User: Here are the two starting sequences. The target is an RNA helicase from Bilateria, possibly just one domain of it.
Target: MIGIAFTGSGKTLVFTLPIIMFCLEQEVKMPFIRNEGPYGLIICPSRELAKQTHDIILHFVKHLKMAGNPEIRSCLAIGGVAVSECMEVVQRGVHIMVATPGRLMDMLDKKMVRLNVCRYLCMDEADRMIDMGFEEDVRTIFSYFAGQRQTLLFSATMPRKIQNFARYADFKTNNIKQT
Starting binder, a 68-residue minibinder: MKLLIEIIIKENGKEVRRFEIYEDSFIVYYYENGELKSKKAKSIEEGIDIFFEGIDMKYLKLVYRIVQ
Which surface of the target does this binder cover?

Advisor: Mostly a greasy, helical one. The target's Leu13, Val14, Leu17, Pro18 and Met21 form one part of it, and Ile56, Phe60 and Leu64 another. His59 and His63 add polar spots, and Ala67 offers its backbone. The binder meets this with its first and last strands and its single helix. Ile5, Ile7 and Tyr64 cover the first part, while Ile48 and Phe52 on the helix reach the second, and Asp49 hydrogen-bonds to both histidines. Structures and outcomes alike are computed here; no experiment has tested any of them.

User: Trial 1 makes two changes, I5N on the first strand and Q68L at the C-terminal end. How does the pair fare?

Advisor: It is computed to be unfavorable, so the parent sequence stays. Ile5 lies against the target's Val14 and Leu17. Asn5 keeps Val14, loses Leu17, and gains a side-chain hydrogen bond to the backbone of Leu13. A likely reason is that a polar amide suits this greasy spot poorly, even with that bond. Residue 68 has little contact either way.

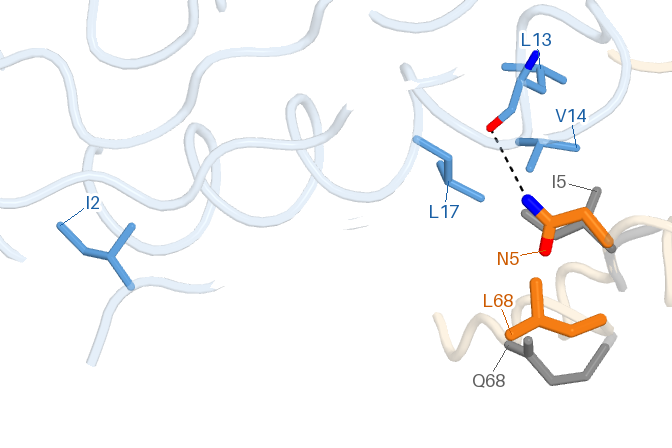
I5N and Q68L near the target's Ile2, Leu13, Val14 and Leu17, with the old side chains in gray, the new ones in orange and the target in blue. Only one of the repeated predictions is pictured each time, with dashes for its possible hydrogen bonds; some don't hold up in repeat predictions, and the text doesn't count them.

User: Trial 2 turns to the helix, with I48L and D49N together. What happens?

Advisor: The pair is predicted to be strongly damaging, and the parent sequence is kept. Ile48 touches Leu13, His59, Phe60 and His63 of the target, and Asp49 hydrogen-bonds to both histidines. The variant has no reliable predicted placement, so its new contacts can't be read. Asn49 lacks the negative charge of Asp, which may matter beside two histidines, but the trial doesn't separate the two changes.

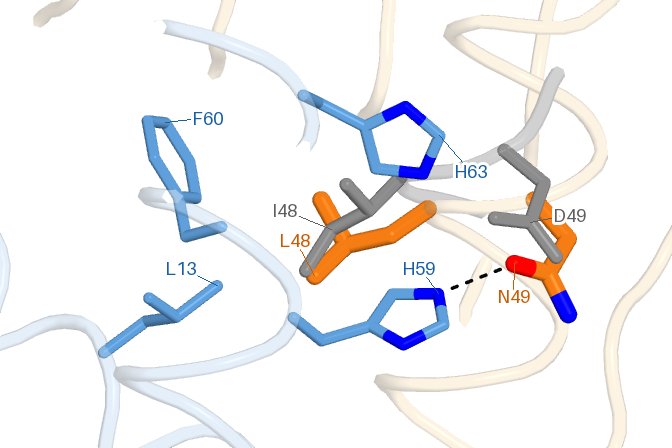
I48L and D49N beside the target's Leu13, His59, Phe60 and His63.

User: Trial 3 pairs L4M on the first strand with F52V on the helix. Is that better?

Advisor: No, it is computed to be highly unfavorable, and neither change is kept. Phe52 sits among the target's Phe60, His63 and Leu64, while Leu4 meets Gly10. Again the prediction gives no dependable docking to compare. Valine is much smaller than phenylalanine and probably fills that pocket poorly, though L4M could share the blame.

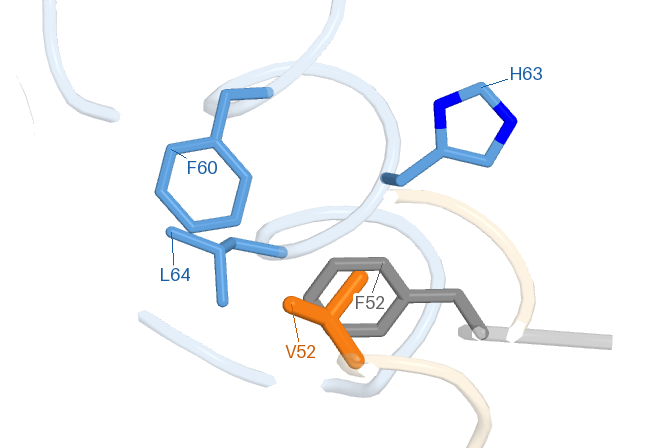
F52V beside the target's Phe60, His63 and Leu64.

User: Trial 4 tries L4M again, now with I5V next to it. Where does that land?

Advisor: It is predicted to be tolerated, about level with the parent sequence, which therefore stays. Met4 reaches Lys11 and Val14 as well as Gly10, whereas Val5 keeps Val14 but gives up Leu17. The binder's Ile7 also picks up Phe60. Both positions stay greasy, which may be why little changes. Since L4M is harmless in this company, suspicion for trial 3 leans towards F52V.

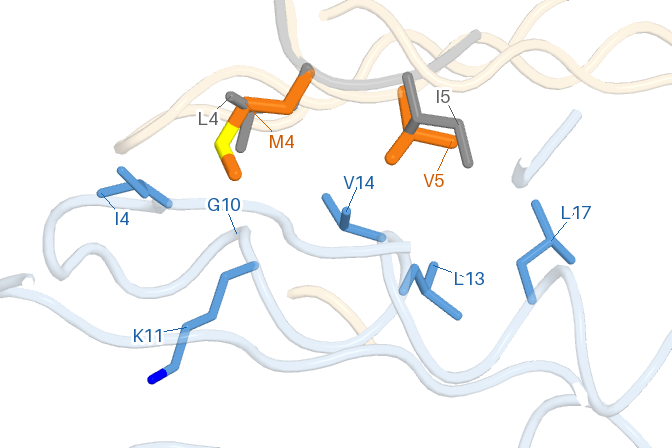
L4M and I5V near the target's Ile4, Gly10, Lys11, Leu13, Val14 and Leu17.

User: Trial 5 makes the changes D49M on the helix and K58R in the loop after it. What is the outcome?

Advisor: The pair is predicted to be severely damaging, and the parent sequence carries on. Asp49 holds His59 and His63 by hydrogen bonds, which the uncharged, greasy side chain of methionine cannot replace. That is a plausible cause, not a proven one, because the variant has no trustworthy pose. Lys58 only grazes Ala67 beforehand.

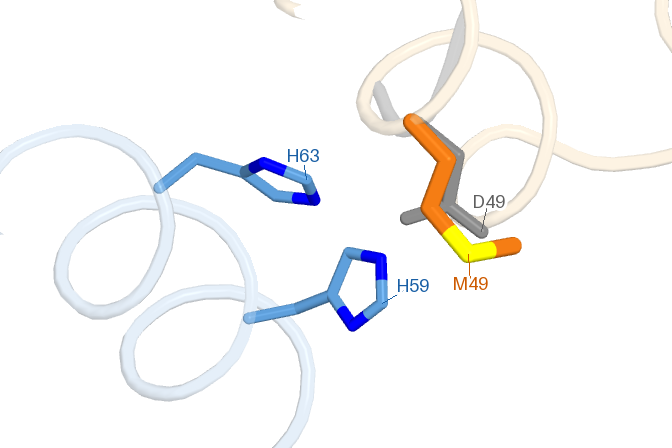
D49M, laid onto the earlier design's pose, beside the target's His59 and His63.

User: Trial 6 puts threonine there instead, D49T, along with F19V on the second strand. Does that work?

Advisor: It is computed to be far less favorable than the parent sequence, which remains. Threonine can still form hydrogen bonds but has no charge, so the lost charge may again be what counts. Phe19 has only a marginal contact, with the target's Leu13, yet its change can't be ruled out as a contributor. No confident docking emerges to settle the matter.

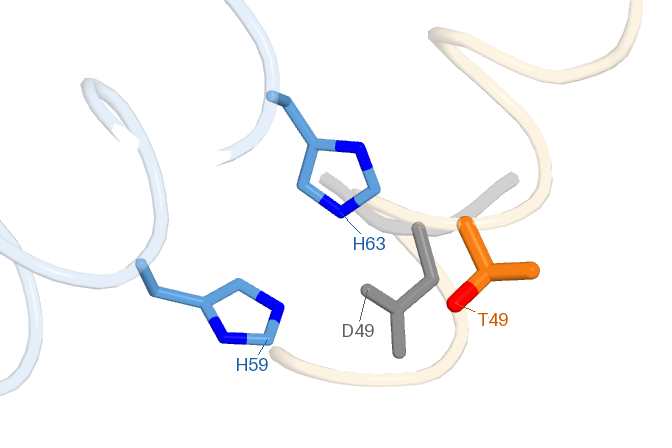
D49T, laid onto the earlier design's pose, beside the target's His59 and His63.

User: Trial 7 combines M57F, in the loop after the helix, with L62I on the last strand. How does it compare?

Advisor: It is computed to be unfavorable, and neither change is carried forward. Met57 contacts Ala67 and shares a backbone-to-backbone hydrogen bond with it; Phe57 loses that bond and keeps only a faint touch. Ile62 still meets Met21, as Leu62 does. The bulkier ring may disturb the loop, but Leu4 also loses Gly10, and the pair is not separated.

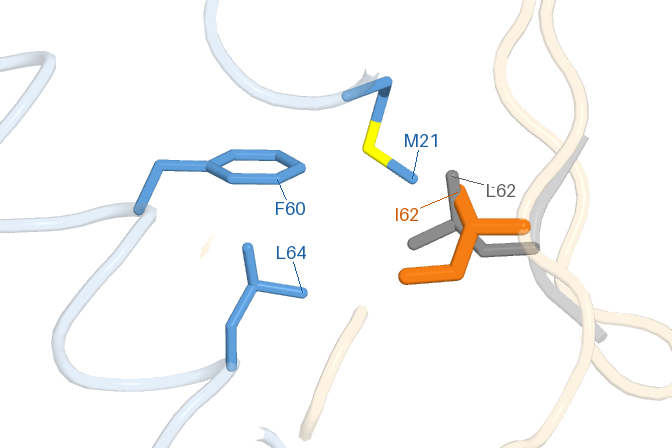
L62I near the target's Met21, Phe60 and Leu64.

User: Trial 8 goes back to the first strand with I5M, plus S25A on the third strand. What now?

Advisor: This pair is predicted to be advantageous, so both changes enter the parent sequence. Met5 keeps Val14 and Leu17 and adds Leu13, probably because its side chain is longer and still greasy. Leu4 loses its contact with Gly10. Residue 25 has no steady contact before or after, so any effect of S25A would have to be indirect.

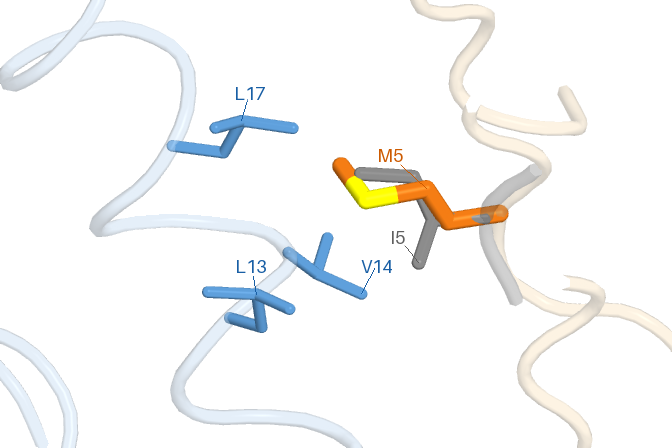
I5M against the target's Leu13, Val14 and Leu17.

User: Trial 9 makes the changes F26S on the third strand and D49A on the helix. What follows?

Advisor: The pair is computed to be highly unfavorable, and the parent sequence stands. Ala49 cannot hydrogen-bond through its side chain, and it only brushes His63. Ser26 meets Phe6 where Phe26 met Gly10, and Ile44 gains Phe6 too. Losing the charged group fits the drop, as does losing a large aromatic ring; the trial can't apportion them.

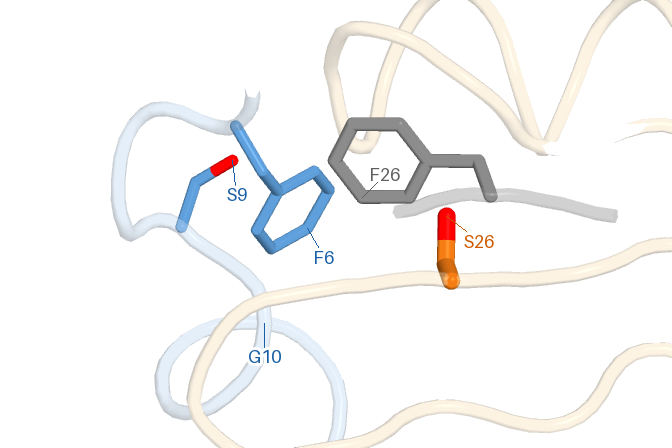
F26S near the target's Phe6, Ser9 and Gly10.

User: Trial 10 keeps the charge with D49E and adds I66V on the last strand. Is that enough?

Advisor: No, it is still predicted to be damaging, though less drastically than the earlier pairs that altered Asp49. The parent sequence stays. Glu49 hydrogen-bonds to His59 but no longer to His63, perhaps because its side chain is longer. Val66, smaller than isoleucine, has only a weak hold on Val14, so it may contribute as well.

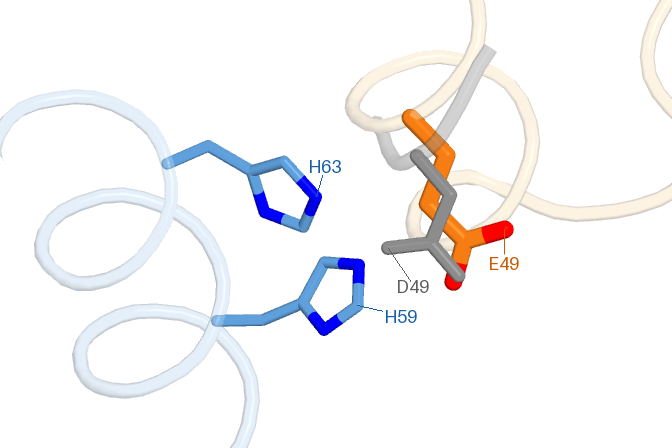
D49E beside the target's His59 and His63.

User: Trial 11 takes L4I on the first strand with F52E on the helix. What is the verdict?

Advisor: It is computed to be strongly unfavorable, and the parent sequence is unchanged. Phe52 sits against Phe60, His63 and Leu64, where a charged glutamate would probably be poorly matched to the greasy side chains. Leu4, now touching Lys11, changes too, and without a reliable pose its share is unknown.

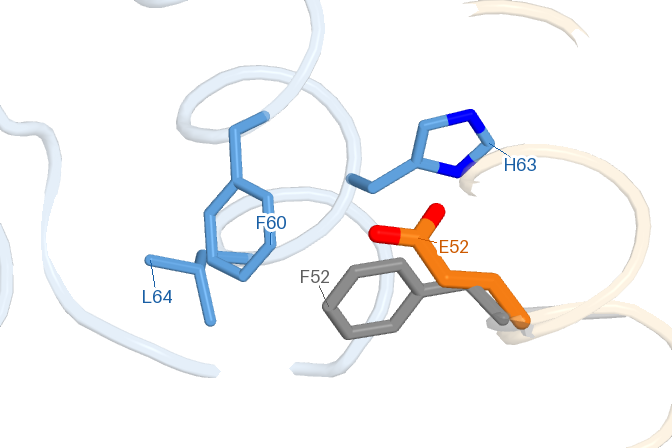
F52E, laid onto the earlier design's pose, near the target's Phe60, His63 and Leu64.

User: Trial 12 uses a positive charge, F52K, together with Y64F on the last strand. Does it do any better?

Advisor: It is predicted to be severely damaging as well, so neither change is kept. The binder docks differently. Lys52 now meets Leu24 and hydrogen-bonds to Asn69, leaving Phe60, His63 and Leu64, while Phe64 keeps Pro18 and Met21, swapping Leu17 for Phe22. Putting a charge in place of a greasy ring may dislodge the helix, but the paired change clouds this.

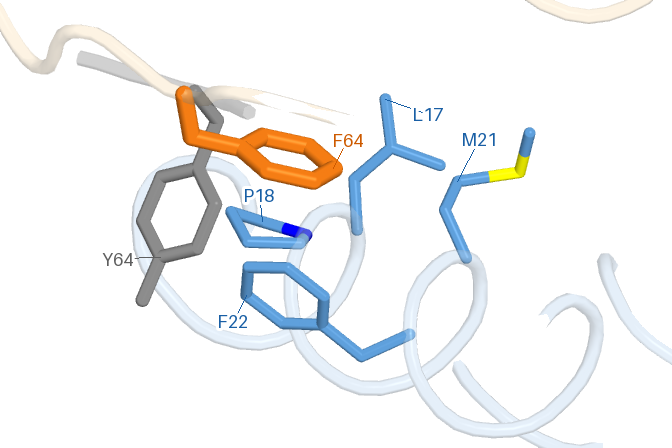
Y64F near the target's Leu17, Pro18, Met21 and Phe22, with the old binder laid onto the new pose.

User: Trial 13 makes the changes E45Y and F51L, both on the helix. What do they do?

Advisor: Together they are computed to be favorable, and both join the parent sequence. Glu45 contacts only His59; Tyr45 keeps that residue, including the hydrogen bond from the binder's backbone, and adds Asp55 and Ile56. Its large aromatic surface is a likely advantage. Residue 51 has no steady contact in either form. Ile7 also gains Phe60.

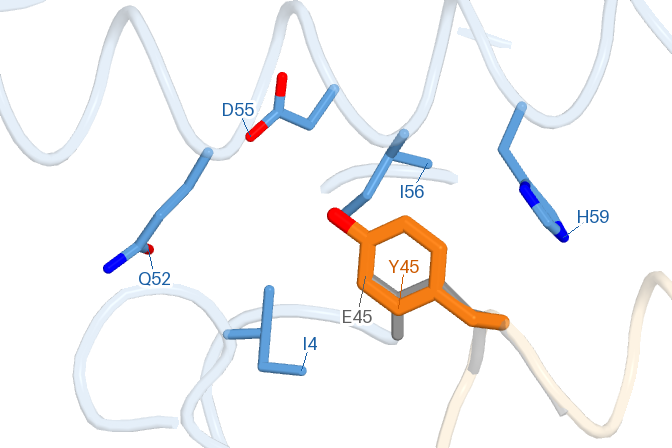
E45Y near the target's Ile4, Gln52, Asp55, Ile56 and His59, with the old binder laid onto the new pose.

User: Trial 14 revisits that position with Y45Q, and adds K2Y near the N-terminus. How does this fare?

Advisor: It is predicted to be damaging, so the parent sequence keeps Tyr45. Gln45 retains His59 and the backbone hydrogen bond but drops Asp55 and Ile56, consistent with the missing ring being a loss. Residue 2 has no steady contact before or after. Elsewhere, Ile7 loses Phe60 and Phe26 loses Phe6, while Leu4 gains Gly10 and Ile48 gains Leu13.

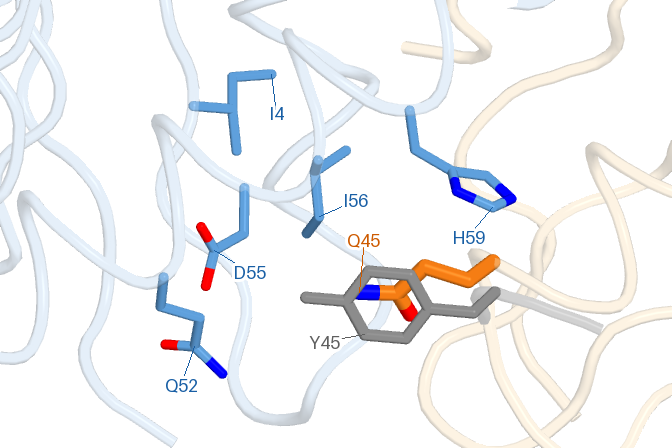
Y45Q near the target's Ile4, Gln52, Asp55, Ile56 and His59.

User: Trial 15 puts a tyrosine earlier in the helix, I44Y, with K2L. Does an aromatic help there too?

Advisor: The pair is computed to be unfavorable, and the parent sequence stays. That isn't obvious from residue 44 itself: Tyr44 gains side-chain hydrogen bonds to the backbone of Gly10, Thr12 and Leu13, and keeps Ile56. Contacts do disappear elsewhere, from Ile7 to Phe60, Ile21 to Gly10 and Phe26 to Phe6. The larger side chain may force those shifts, but the contacts don't prove it.

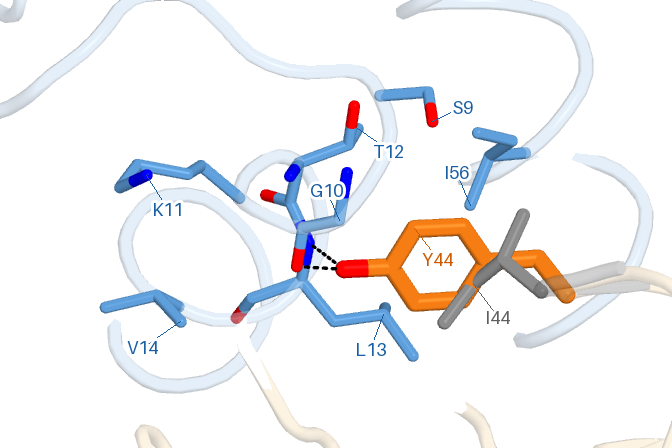
I44Y near the target's Ser9, Gly10, Lys11, Thr12, Leu13, Val14 and Ile56.

User: Trial 16 makes the changes I44L and I48S, both on the helix. What is the result?

Advisor: It is predicted to be strongly damaging, and neither is adopted. Leu44 holds Leu13 and Ile56 but loses Ser9. Ser48 has only traces of the contacts Ile48 makes with His59, Phe60 and His63. A small polar side chain probably leaves that greasy area underfilled, though I44L may add to the harm.

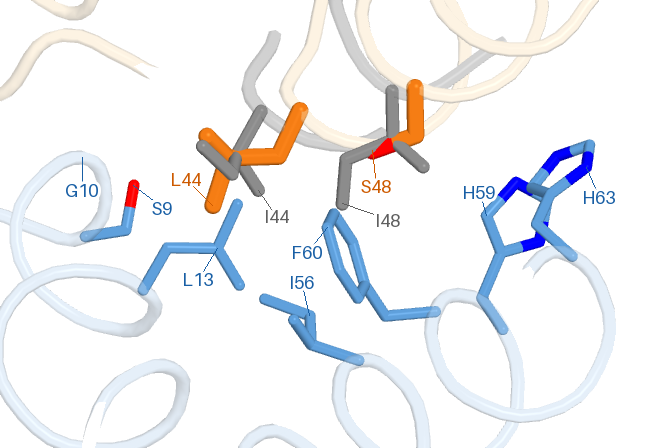
I44L and I48S near the target's Ser9, Gly10, Leu13, Ile56, His59, Phe60 and His63.

User: Trial 17 changes both outer strands, with I7V on the first and Y64D on the last. What happens?

Advisor: The pair is computed to be far less favorable, and the parent sequence is retained. Tyr64 covers Leu17, Pro18 and Met21; Asp64 has no steady contact at all. Val7 gives up Leu17 and Phe60 for Ile4, and the whole binder shifts. A small charged residue is a poor substitute for a ring on a greasy patch, which may explain much of this, with I7V a possible partner.

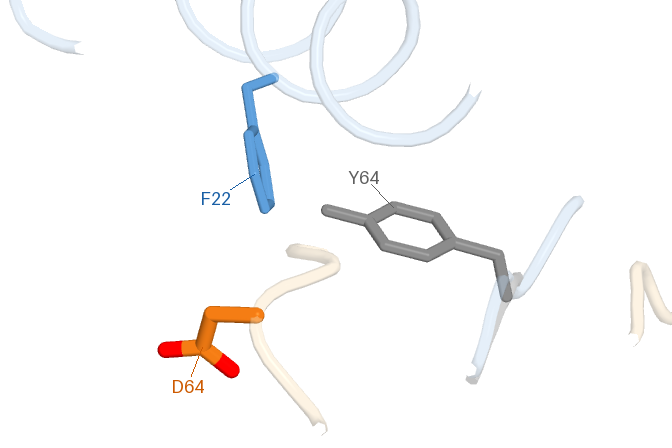
Y64D near the target's Phe22, with the old binder laid onto the new pose.

User: Trial 18 makes the changes Y45F on the helix and Q68M at the end of the chain. Where does it come out?

Advisor: It is predicted to be tolerated, roughly equal to the parent sequence, which is kept. Phe45 preserves every contact of Tyr45, with Asp55, Ile56 and His59, so the ring seems to matter more than the hydroxyl. Met68 trades slight touches on Lys177 and Thr179 for Val14, and Phe26 loses Phe6.

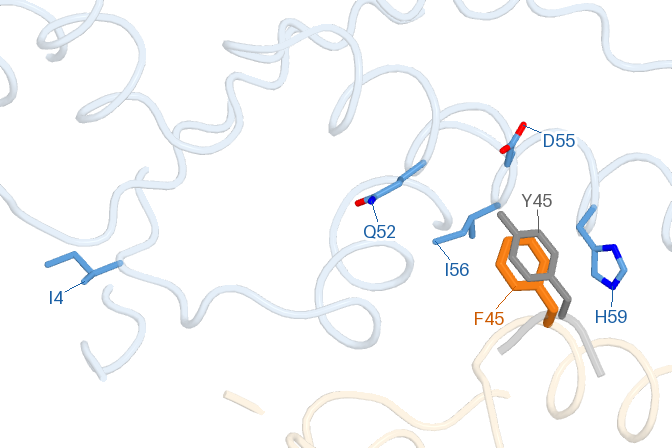
Y45F near the target's Ile4, Gln52, Asp55, Ile56 and His59.

User: Which sequence stands as the best overall, and what does it differ by?

Advisor: It is the parent sequence after trial 13, with I5M, S25A, E45Y and F51L, and it is computed to be far more favorable than the start.
Final binder: MKLLMEIIIKENGKEVRRFEIYEDAFIVYYYENGELKSKKAKSIYEGIDILFEGIDMKYLKLVYRIVQ

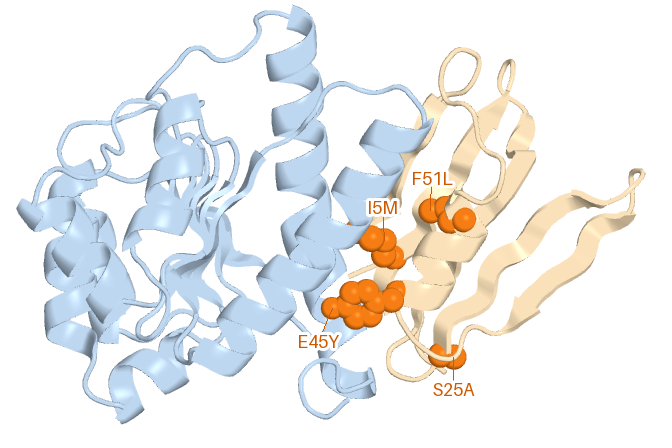
The whole final complex, target in pale blue and binder in pale orange, with the side chains that differ from the start as orange spheres.

User: So what does this target want from a binder?

Advisor: The predictions favor a greasy face with one well-placed negative charge. At position 5, facing Leu13, Val14 and Leu17, they favor a greasy side chain: methionine appears in a winning pair, valine in a neutral one, and polar asparagine in a losing one. Position 45, near Asp55, Ile56 and His59, suits an aromatic ring, with tyrosine and phenylalanine about equal.

Asp49 looks hard to replace beside His59 and His63. Asn, Met, Thr, Ala and Glu all come in losing pairs, with Glu, which keeps the charge, in the least harmful. Position 52 seems to need phenylalanine against Phe60, His63 and Leu64, since Val, Glu and Lys all come in strongly damaging pairs. Ile48 and Tyr64 are likewise best left alone, as is Ile44, where even added hydrogen bonds bring no predicted gain.

What to avoid, then, is a polar or charged side chain on the greasy patches, a shrunken Phe52, or the loss of Asp49's charge. Met57 is also worth keeping for its backbone bond to Ala67. Most of these changes are only tried in pairs, so the lessons for single positions remain inferences.